Researcher: The target is the transcriptional regulator WhiB: MLDSWRARAACQNVDPDLFFPVGTGAPALIQADEAKEICRGCPVREECLRWAMDDSRQVTGVWGGLREDERRALKRRDRRRADRAN

The starting antibody Fv, numbered sequentially along each chain, is: VH: QVQLVQSGAEVKKPGASVKVSCKGSGYTFIDSRMHWVRQAPGQRLEWIGEINPEDRATYYNQKFKGRVTLTVDISASTAYMELSSLRSEDTAVYYCARPNTGIEFSYFFDVWGQGTLVTVSS VL: DVVMTQSPLSLPVTPGEPASISCRSSQSVTKSGGNSYLNWYLQKPGQSPQLLIYGASNRASGVPDRFSGSGSGTDFTLKISRVEAEDVGVYYCMQVLQHPYTFGQGTKVEIK

Co-folded model of the target and the binder:
């Protein structure tokens, strides 16, 4: 039983294509907002985001309420904080 | 503090090109898109386009159909807007602007450059 | 293109009195989830635009509570409960639902 949180995810009942917008213009940003609304109500949102943020992964689309680009930006900020702390 | 600092005023003749720069500081340049907006004298603000520095994807207002090119130099934290085949009606103040990065379910320009006056005259 | 229409285009006010600015869009800028992609900017004389209101009704950081925004769909309003001298300038609404992003004509607020 790998990753038991997936079975409880709210997105299981939604068209998966919603979570993978194409492009970066206004239609893609609006689609991502709609996917984020589903994630906002998800009981396992934090587990989902933690899974997608793992440095060994490069997942695309909206996971745990964040777009792919937002997760990349967050990783860059986390690395800068860790470097200053040392 | 987040700042966008633009290049200085330019005077051009019809048919020429202009390239306006916008240097970002106080944030990680690759993390945010850059938008360009202009304002002709006595006219409303007009969106020109945007570029995402991370993948260099661009979106243009079709009004400028092939005359505008947006680029970035990530190592210099600088965005550029080039407008070609200039006409007298292109006389305007040109702004760069950065969208918000921290407020979900919203999209707005939270930081603006100081503006660059481009004058096109014979 | 989504056409944004403001009224009035000129608004002389006496200091301490209220002001109200209307913005109408040619099509809805509110999505089914209730999010309105409508912002308000102030451009003071000689300055770049500055954000006042985002998402139709949310004050940006540092914006005084005398500024308020309301509306949905195609009709939006910016209100200033008591105009101060520092509030002079041109107010713009802007839709950010779809490309090209578009602005209203502007409403020039000035002290009479």
């Amino acid at each position: 039983m790998l990753d038991s949180w997936r079975a409880r995810a709210a997105c299981q009942n939604v068209d998966p294509d919603l979570f993978f917008p194409v492009g970066t213009g206004a239609p893609a940003l609006i689609q991502a907002d709609e996917a984020k609304e589903i994630c906002r109500g998800c009981p396992v949102r934090e587990e989902c985001l933690r899974w997608a943020m793992d440095d060994s992964r490069q997942v695309t689309g909206v996971w745990g309420g964040l777009r792919e680009d937002e997760r990349r930006a967050l990783k860059r900020r986390d690395r800068r904080r860790a470097d200053r702390a040392n | 503090q987040v700042q966008l600092v633009q290049s200085g005023a330019e005077v051009k003749k019809p048919g020429a090109s202009v390239k306006v720069s916008c240097k970002g500081s106080g944030y990680t340049f690759i993390d945010s898109r850059m938008h360009w907006v202009r304002q002709a004298p006595g006219q409303r603000l007009e969106w020109i386009g945007e570029i995402n520095p991370e993948d260099r994807a661009t979106y243009y207002n079709q009004k400028f159909k092939g005359r505008v090119t947006l680029t970035v130099d990530i190592s210099a934290s600088t965005a550029y807007m080039e407008l070609s085949s200039l006409r007298s009606e292109d006389t305007a103040v040109y702004y760069c602007a950065r969208p918000n990065t921290g407020i979900e379910f919203s999209y707005f320009f939270d930081v603006w450059g100081q503006g660059t006056l481009v004058t096109v005259s014979s | 293109d989504v056409v944004m229409t403001q009224s009035p285009l000129s608004l002389p006010v006496t200091p301490g009195e209220p002001a109200s600015i209307s913005c109408r869009s040619s099509q809805s800028v509110t999505k089914s989830g209730g999010n309105s992609y409508l912002n308000w900017y102030l451009q003071k004389p000689g300055q770049s635009p500055q954000l006042l209101i985002y998402g139709a009704s949310n004050r940006a950081s540092g914006v005084p509570d005398r500024f308020s925004g309301s509306g949905s769909g195609t009709d939006f309003t910016l209100k200033i409960s008591r105009v101060e001298a520092e509030d002079v300038g041109v107010y713009y609404c802007m839709q950010v639902l779809q490309h090209p992003y578009t602005f209203g004509q502007g409403t020039k607020v000035e002290i009479k």

Modeller: All structures and binding effects discussed here are computed, and none is measured.

Researcher: I write H: and L: for the binder's heavy and light chains, leaving target residues unprefixed. The first round is H:D31Y, in CDR-H1, where the aspartate rests against Ala73 and forms a salt bridge with Arg76. Would predicted binding be unaffected?

Modeller: No, it would drop, and the baseline stays. The variant has no reliable pose, but losing the negative charge beside Arg76 is a likely cost.

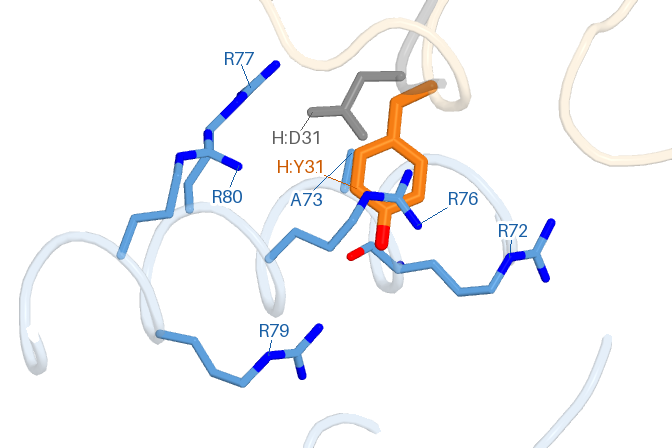
H:D31Y overlaid on the baseline pose near Ala73 and Arg76, with the old side chain gray, the new one orange and target residues blue. Each close-up shows one of several predicted models, with close polar atoms joined by dashes; only those that persist from model to model count as bonds in the text.

Researcher: H:Glu54, in CDR-H2, lies against Arg72 and forms salt bridges with it and Arg76. If I order H:E54Y, should I expect better or worse binding?

Modeller: Worse, by prediction, so the glutamate stays. Where the tyrosine sits is uncertain, but a neutral ring presumably cannot replace an acid paired with two arginines.

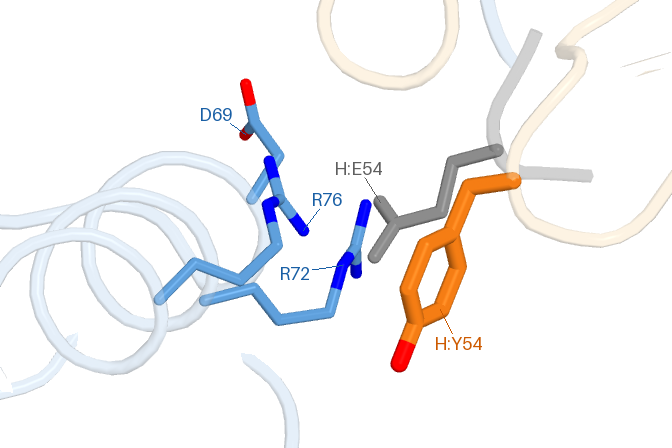
H:E54Y with the target's Asp69, Arg72 and Arg76.

Researcher: H:Thr101, in CDR-H3, has no consistent target contact. Does H:T101Q improve modelled binding?

Modeller: No, it is about the same, and the baseline is unchanged. Glutamine reaches farther but finds no lasting partner either.

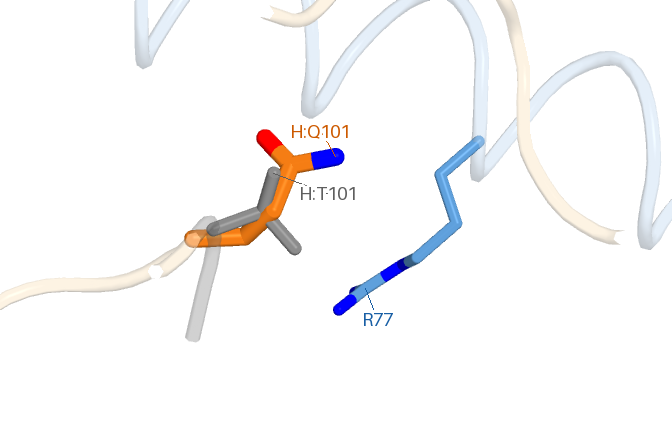
H:T101Q with the target's Arg77.

Researcher: L:Tyr37, in CDR-L1, leans on Ile30 and hydrogen-bonds to Asp33. Is L:Y37E a gain, a loss or neutral?

Modeller: A predicted loss, so it is set aside. No dependable pose emerges. Glutamate probably gives up the ring's packing while bringing a negative charge toward Asp33.

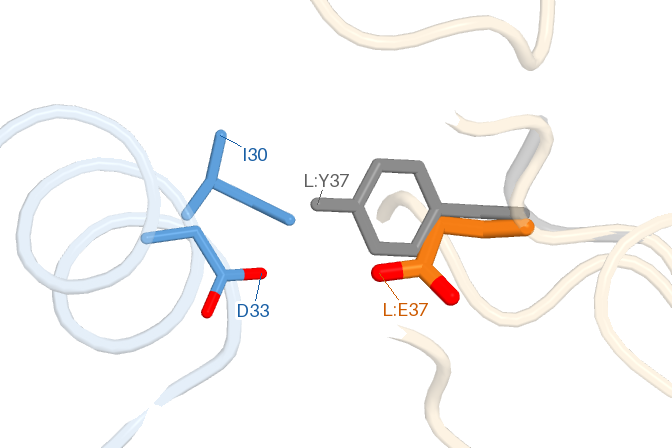
L:Y37E overlaid on the baseline pose near Ile30 and Asp33.

Researcher: H:Asn52, in CDR-H2, makes no steady contact. Is it true that H:N52L would leave binding unaffected?

Modeller: No, predicted binding rises sharply, and this becomes the baseline. Leucine packs against Thr24 in a target loop. CDR-H3 also engages: H:Thr101 meets Glu70, and the backbones of H:Gly102 and H:Ile103 hydrogen-bond to Glu70 and Arg40, respectively. A nonpolar side chain may fill space beside Thr24 and help neighbouring loops settle.

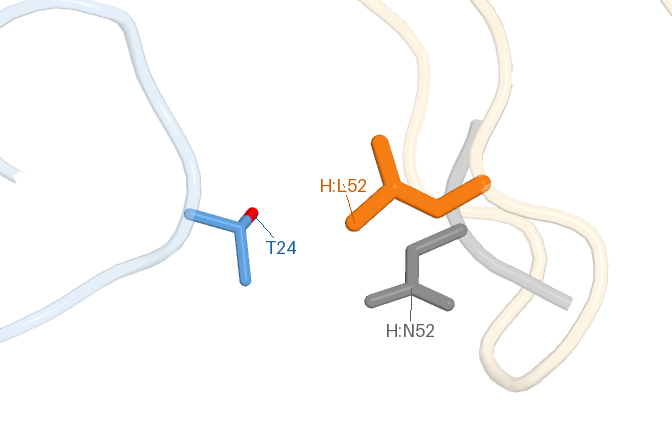
H:N52L with the target's Thr24.

Researcher: H:Pro99, in CDR-H3, has no regular partner on the target. Would H:P99L bind better or worse than the baseline?

Modeller: Better in the prediction, and it is carried forward. Leucine has no regular partner either. Elsewhere, H:Tyr59 and H:Tyr107 gain hydrogen bonds to the backbones of Thr24 and Leu29, respectively, and H:Phe105 meets Lys36. H:Thr101 loses Glu70, and H:Gly102 loses its bonds to Lys36 and Glu70. Removing proline may let the loop rearrange, though these exchanges do not clearly explain the gain.

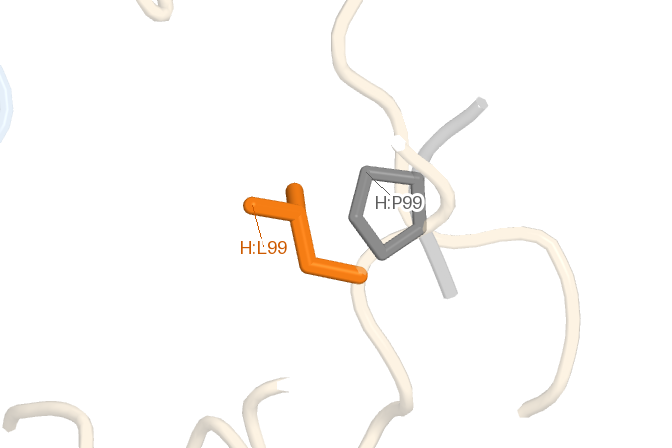
H:P99L, with no target residue near enough to draw.

Researcher: H:Leu52 now touches Thr24. Does the binder do better with H:L52F?

Modeller: Yes, modelled binding improves, making this the baseline. Phenylalanine touches both Thr24 and Asp69. H:Arg33 gains packing against Thr24 and a salt bridge to Asp69, although it also nears the positive Arg67, and H:Tyr59 loses a hydrogen bond to Thr24. The progression from asparagine through leucine to phenylalanine suggests that this site rewards nonpolar bulk.

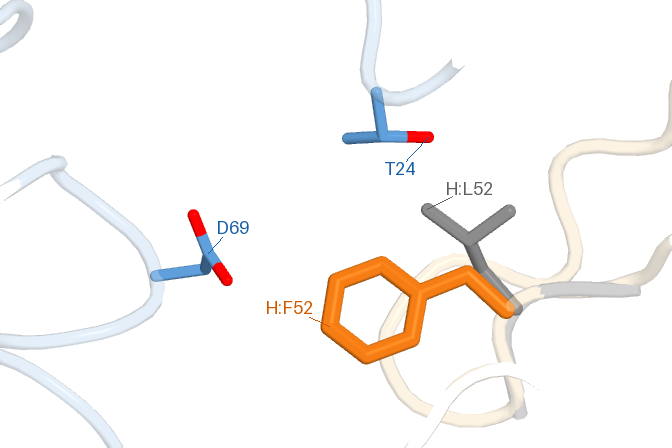
H:L52F with the target's Thr24 and Asp69.

Researcher: H:E54D shortens the acid that pairs with Arg72 and Arg76. Gain, loss or neutral?

Modeller: Neutral for predicted binding, so glutamate remains. Aspartate keeps both salt bridges and the Arg72 packing. H:Asp55 gains a hydrogen bond to Thr24, while H:Glu104 loses its salt bridge to Arg45. Given the tyrosine result, charge seems to matter more here than length.

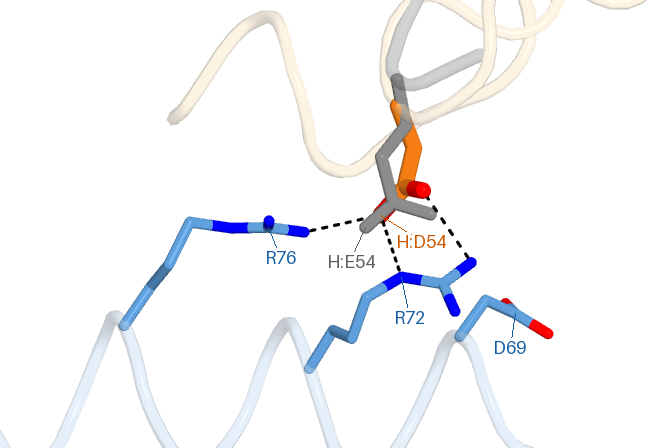
H:E54D with the target's Asp69, Arg72 and Arg76.

Researcher: H:Arg33, in CDR-H1, touches Thr24 and Leu29, bonds to the Thr24 backbone and pairs with Asp69, close to Arg67. Would H:R33Y leave binding unaffected?

Modeller: Yes, essentially, as modelled, and arginine stays. Tyrosine hydrogen-bonds to Thr24 and the Gly25 backbone, and lies against Gly25 and Leu29. The pose shifts: H:Glu104 pairs with Lys36 but meets the negative Asp33, while H:Thr28, H:Asp31 and H:Phe52 lose contacts with Arg80, Ala73 and Thr24, respectively. New contacts and relief from Arg67 repulsion may offset the losses.

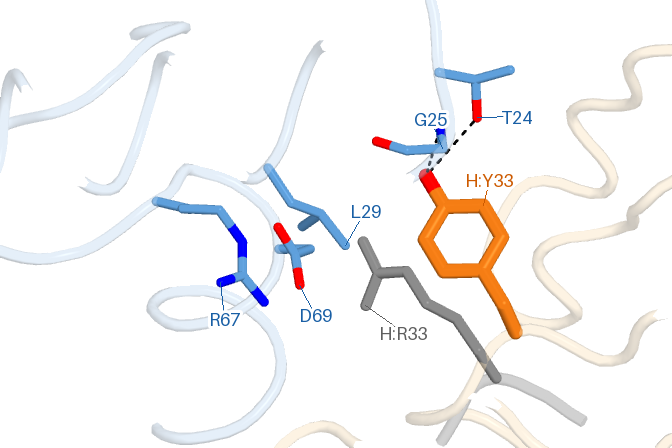
H:R33Y with the target's Thr24, Gly25, Leu29, Arg67 and Asp69.

Researcher: H:Tyr107, in CDR-H3, presses against Leu29 and Asp33, hydrogen-bonding to the Leu29 backbone and to Asp33. Before I order H:Y107E, is it better or worse?

Modeller: Far worse in predicted binding, so tyrosine stays. The variant cannot be placed reliably. Glutamate likely sacrifices the ring's packing and repels Asp33.

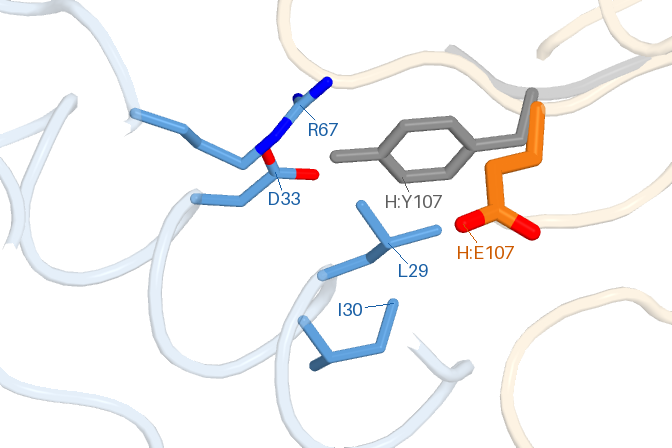
H:Y107E overlaid on the baseline pose near Leu29, Ile30, Asp33 and Arg67.

Researcher: L:Lys31, in CDR-L1, touches Ile30 and forms a salt bridge with Glu34. Is binding better with L:K31N?

Modeller: No, it is predicted to be about the same, and lysine remains. Asparagine hydrogen-bonds to Glu37 instead. H:Asp55 gains a bond to Thr24, while H:Tyr59 loses its Thr24 packing and H:Glu104 its Arg45 bridge. One polar contact with this helix may stand in for another.

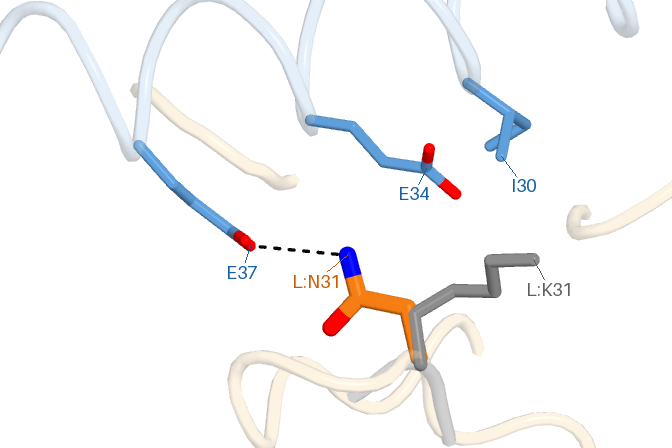
L:K31N with the target's Ile30, Glu34 and Glu37.

Researcher: H:Ile30, in CDR-H1, rests against Arg76. How would you label H:I30S: gain, loss or neutral?

Modeller: A computed loss, so isoleucine stays. Serine only grazes Arg76, H:Asp31 loses Ala73, and H:Glu104 loses Arg45. Arginine has a hydrocarbon stem as well as a charged tip, and isoleucine probably covers it better.

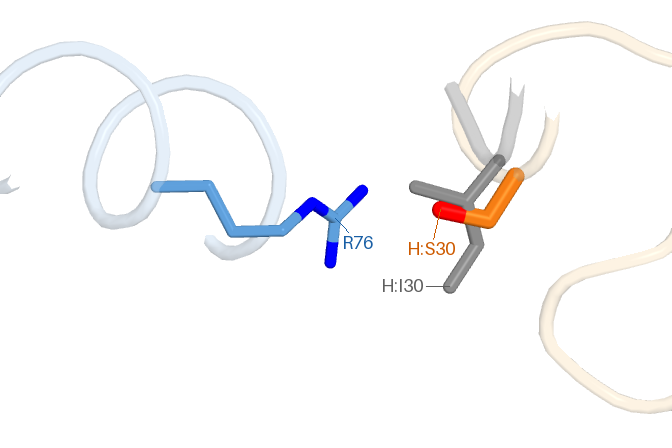
H:I30S with the target's Arg76.

Researcher: H:Y107R puts a positive charge where the tyrosine meets Leu29 and Asp33. Would binding be unaffected?

Modeller: No, predicted binding falls steeply, and the baseline stands. There is no trustworthy pose. Arginine could in principle pair with Asp33, but both charges fare badly here, suggesting that the site needs tyrosine's combination of flat ring and hydroxyl.

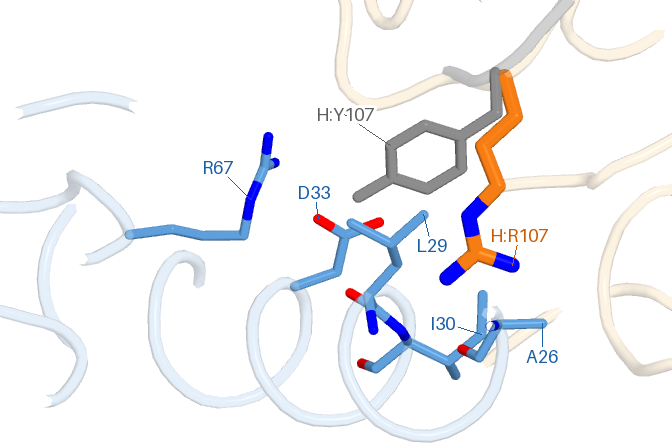
H:Y107R overlaid on the baseline pose near Leu29, Asp33 and Arg67.

Researcher: L:Tyr101, in CDR-L3, sits against Ala26. Would ordering L:Y101F get me a better or worse binder?

Modeller: Neither, by prediction, so tyrosine is retained. Phenylalanine keeps the Ala26 contact, which suggests that the ring suffices. H:Asp55 gains a bond to Thr24, while H:Arg33 loses its Thr24 packing, H:Thr101 its bond to Arg67, and L:His99 its bond to the Ala26 backbone.

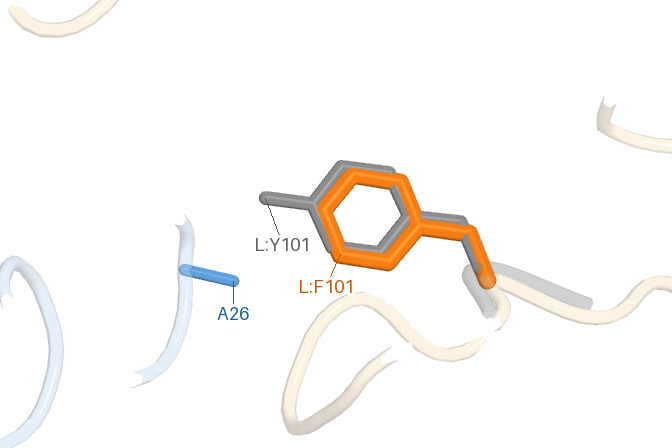
L:Y101F with the target's Ala26.

Researcher: L:Leu97, in CDR-L3, contacts Ile30. Does L:L97I bind better?

Modeller: No, modelled binding is about the same, and leucine stays. Isoleucine just brushes Ala26 and Ile30, so close packing at this position appears dispensable.

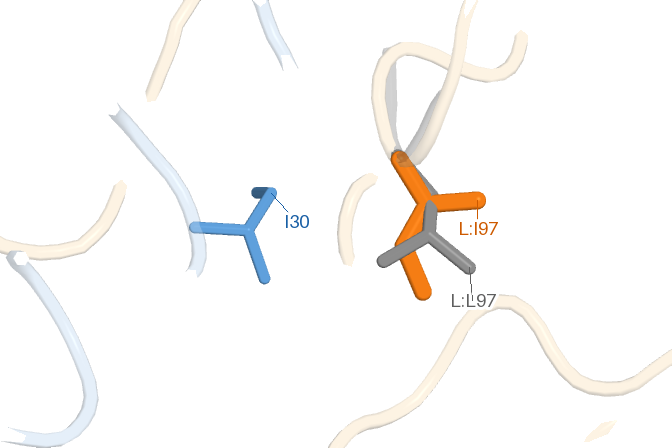
L:L97I with the target's Ile30.

Researcher: L:Asn35, in CDR-L1, hydrogen-bonds to Glu37. Is L:N35D a gain, a loss or neutral?

Modeller: A predicted loss, so asparagine stays. Aspartate is similar in size but replaces a hydrogen-bond donor with a negative charge beside Glu37, which probably repels it.

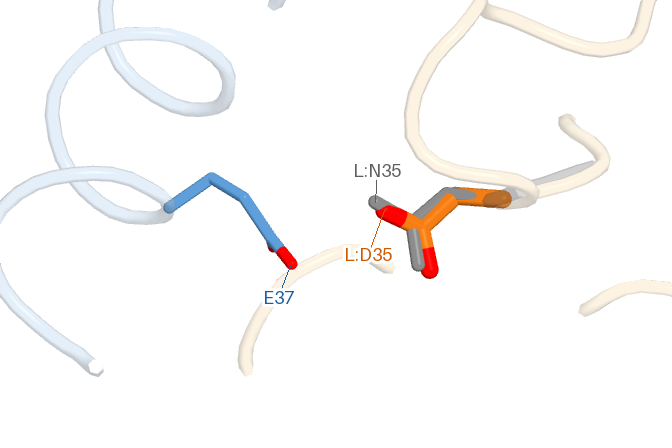
L:N35D with the target's Glu37.

Researcher: H:Thr28, in CDR-H1, hydrogen-bonds to Arg80. Is it true that H:T28Q would leave binding unaffected?

Modeller: Yes, predicted binding is essentially unchanged, and threonine remains. Glutamine keeps the bond and adds packing against Arg80. H:Glu54 gains packing against Arg76, while H:Asp31 loses Ala73. Either polar side chain seems adequate.

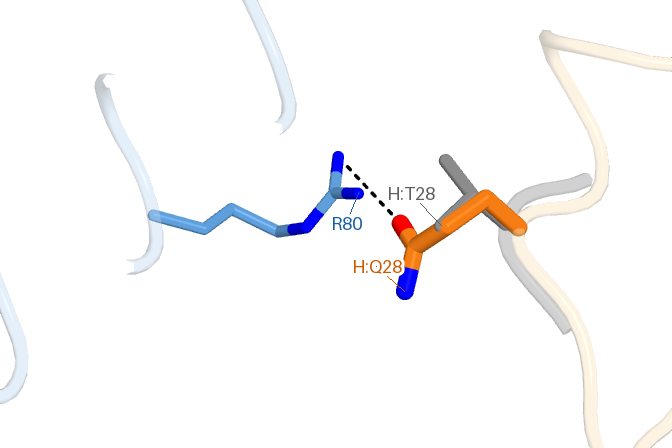
H:T28Q with the target's Arg80.

Researcher: Which design is best overall?

Modeller: The one carrying H:N52F, reached through leucine, and H:P99L. It is predicted to bind far better than the start, with a confidently modelled interface: VH: QVQLVQSGAEVKKPGASVKVSCKGSGYTFIDSRMHWVRQAPGQRLEWIGEIFPEDRATYYNQKFKGRVTLTVDISASTAYMELSSLRSEDTAVYYCARLNTGIEFSYFFDVWGQGTLVTVSS VL: DVVMTQSPLSLPVTPGEPASISCRSSQSVTKSGGNSYLNWYLQKPGQSPQLLIYGASNRASGVPDRFSGSGSGTDFTLKISRVEAEDVGVYYCMQVLQHPYTFGQGTKVEIK

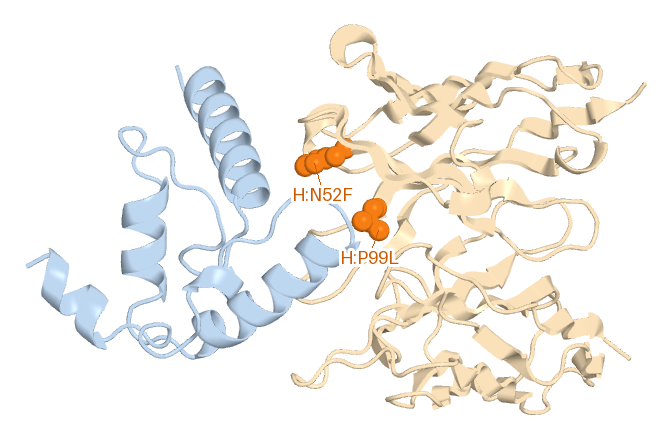
The final complex, with the target pale blue, the binder pale orange, and H:Phe52 and H:Leu99 as orange spheres.

Researcher: What does this target want from a binder?

Modeller: The predictions favor tyrosines at H:107 and L:37, packing against the helix at Leu29 and Ile30 and hydrogen-bonding to Asp33. They favor a neutral donor at L:35, facing Glu37. Around Arg72 and Arg76, they favor acids at H:31 and H:54, with either length serving at H:54, and nonpolar packing from H:30. A large hydrophobic side chain suits H:52, beside Thr24 and Asp69. Leucine outperforms proline at H:99, perhaps through loop shape.

The substitutions tried at H:28, H:33, H:101, L:31, L:97 and L:101 make little predicted difference. The predictions argue against removing the acids facing the arginines, shrinking H:30 to serine, placing acids beside Asp33 or Glu37 through L:37 or L:35, and above all replacing H:Tyr107 with either charge.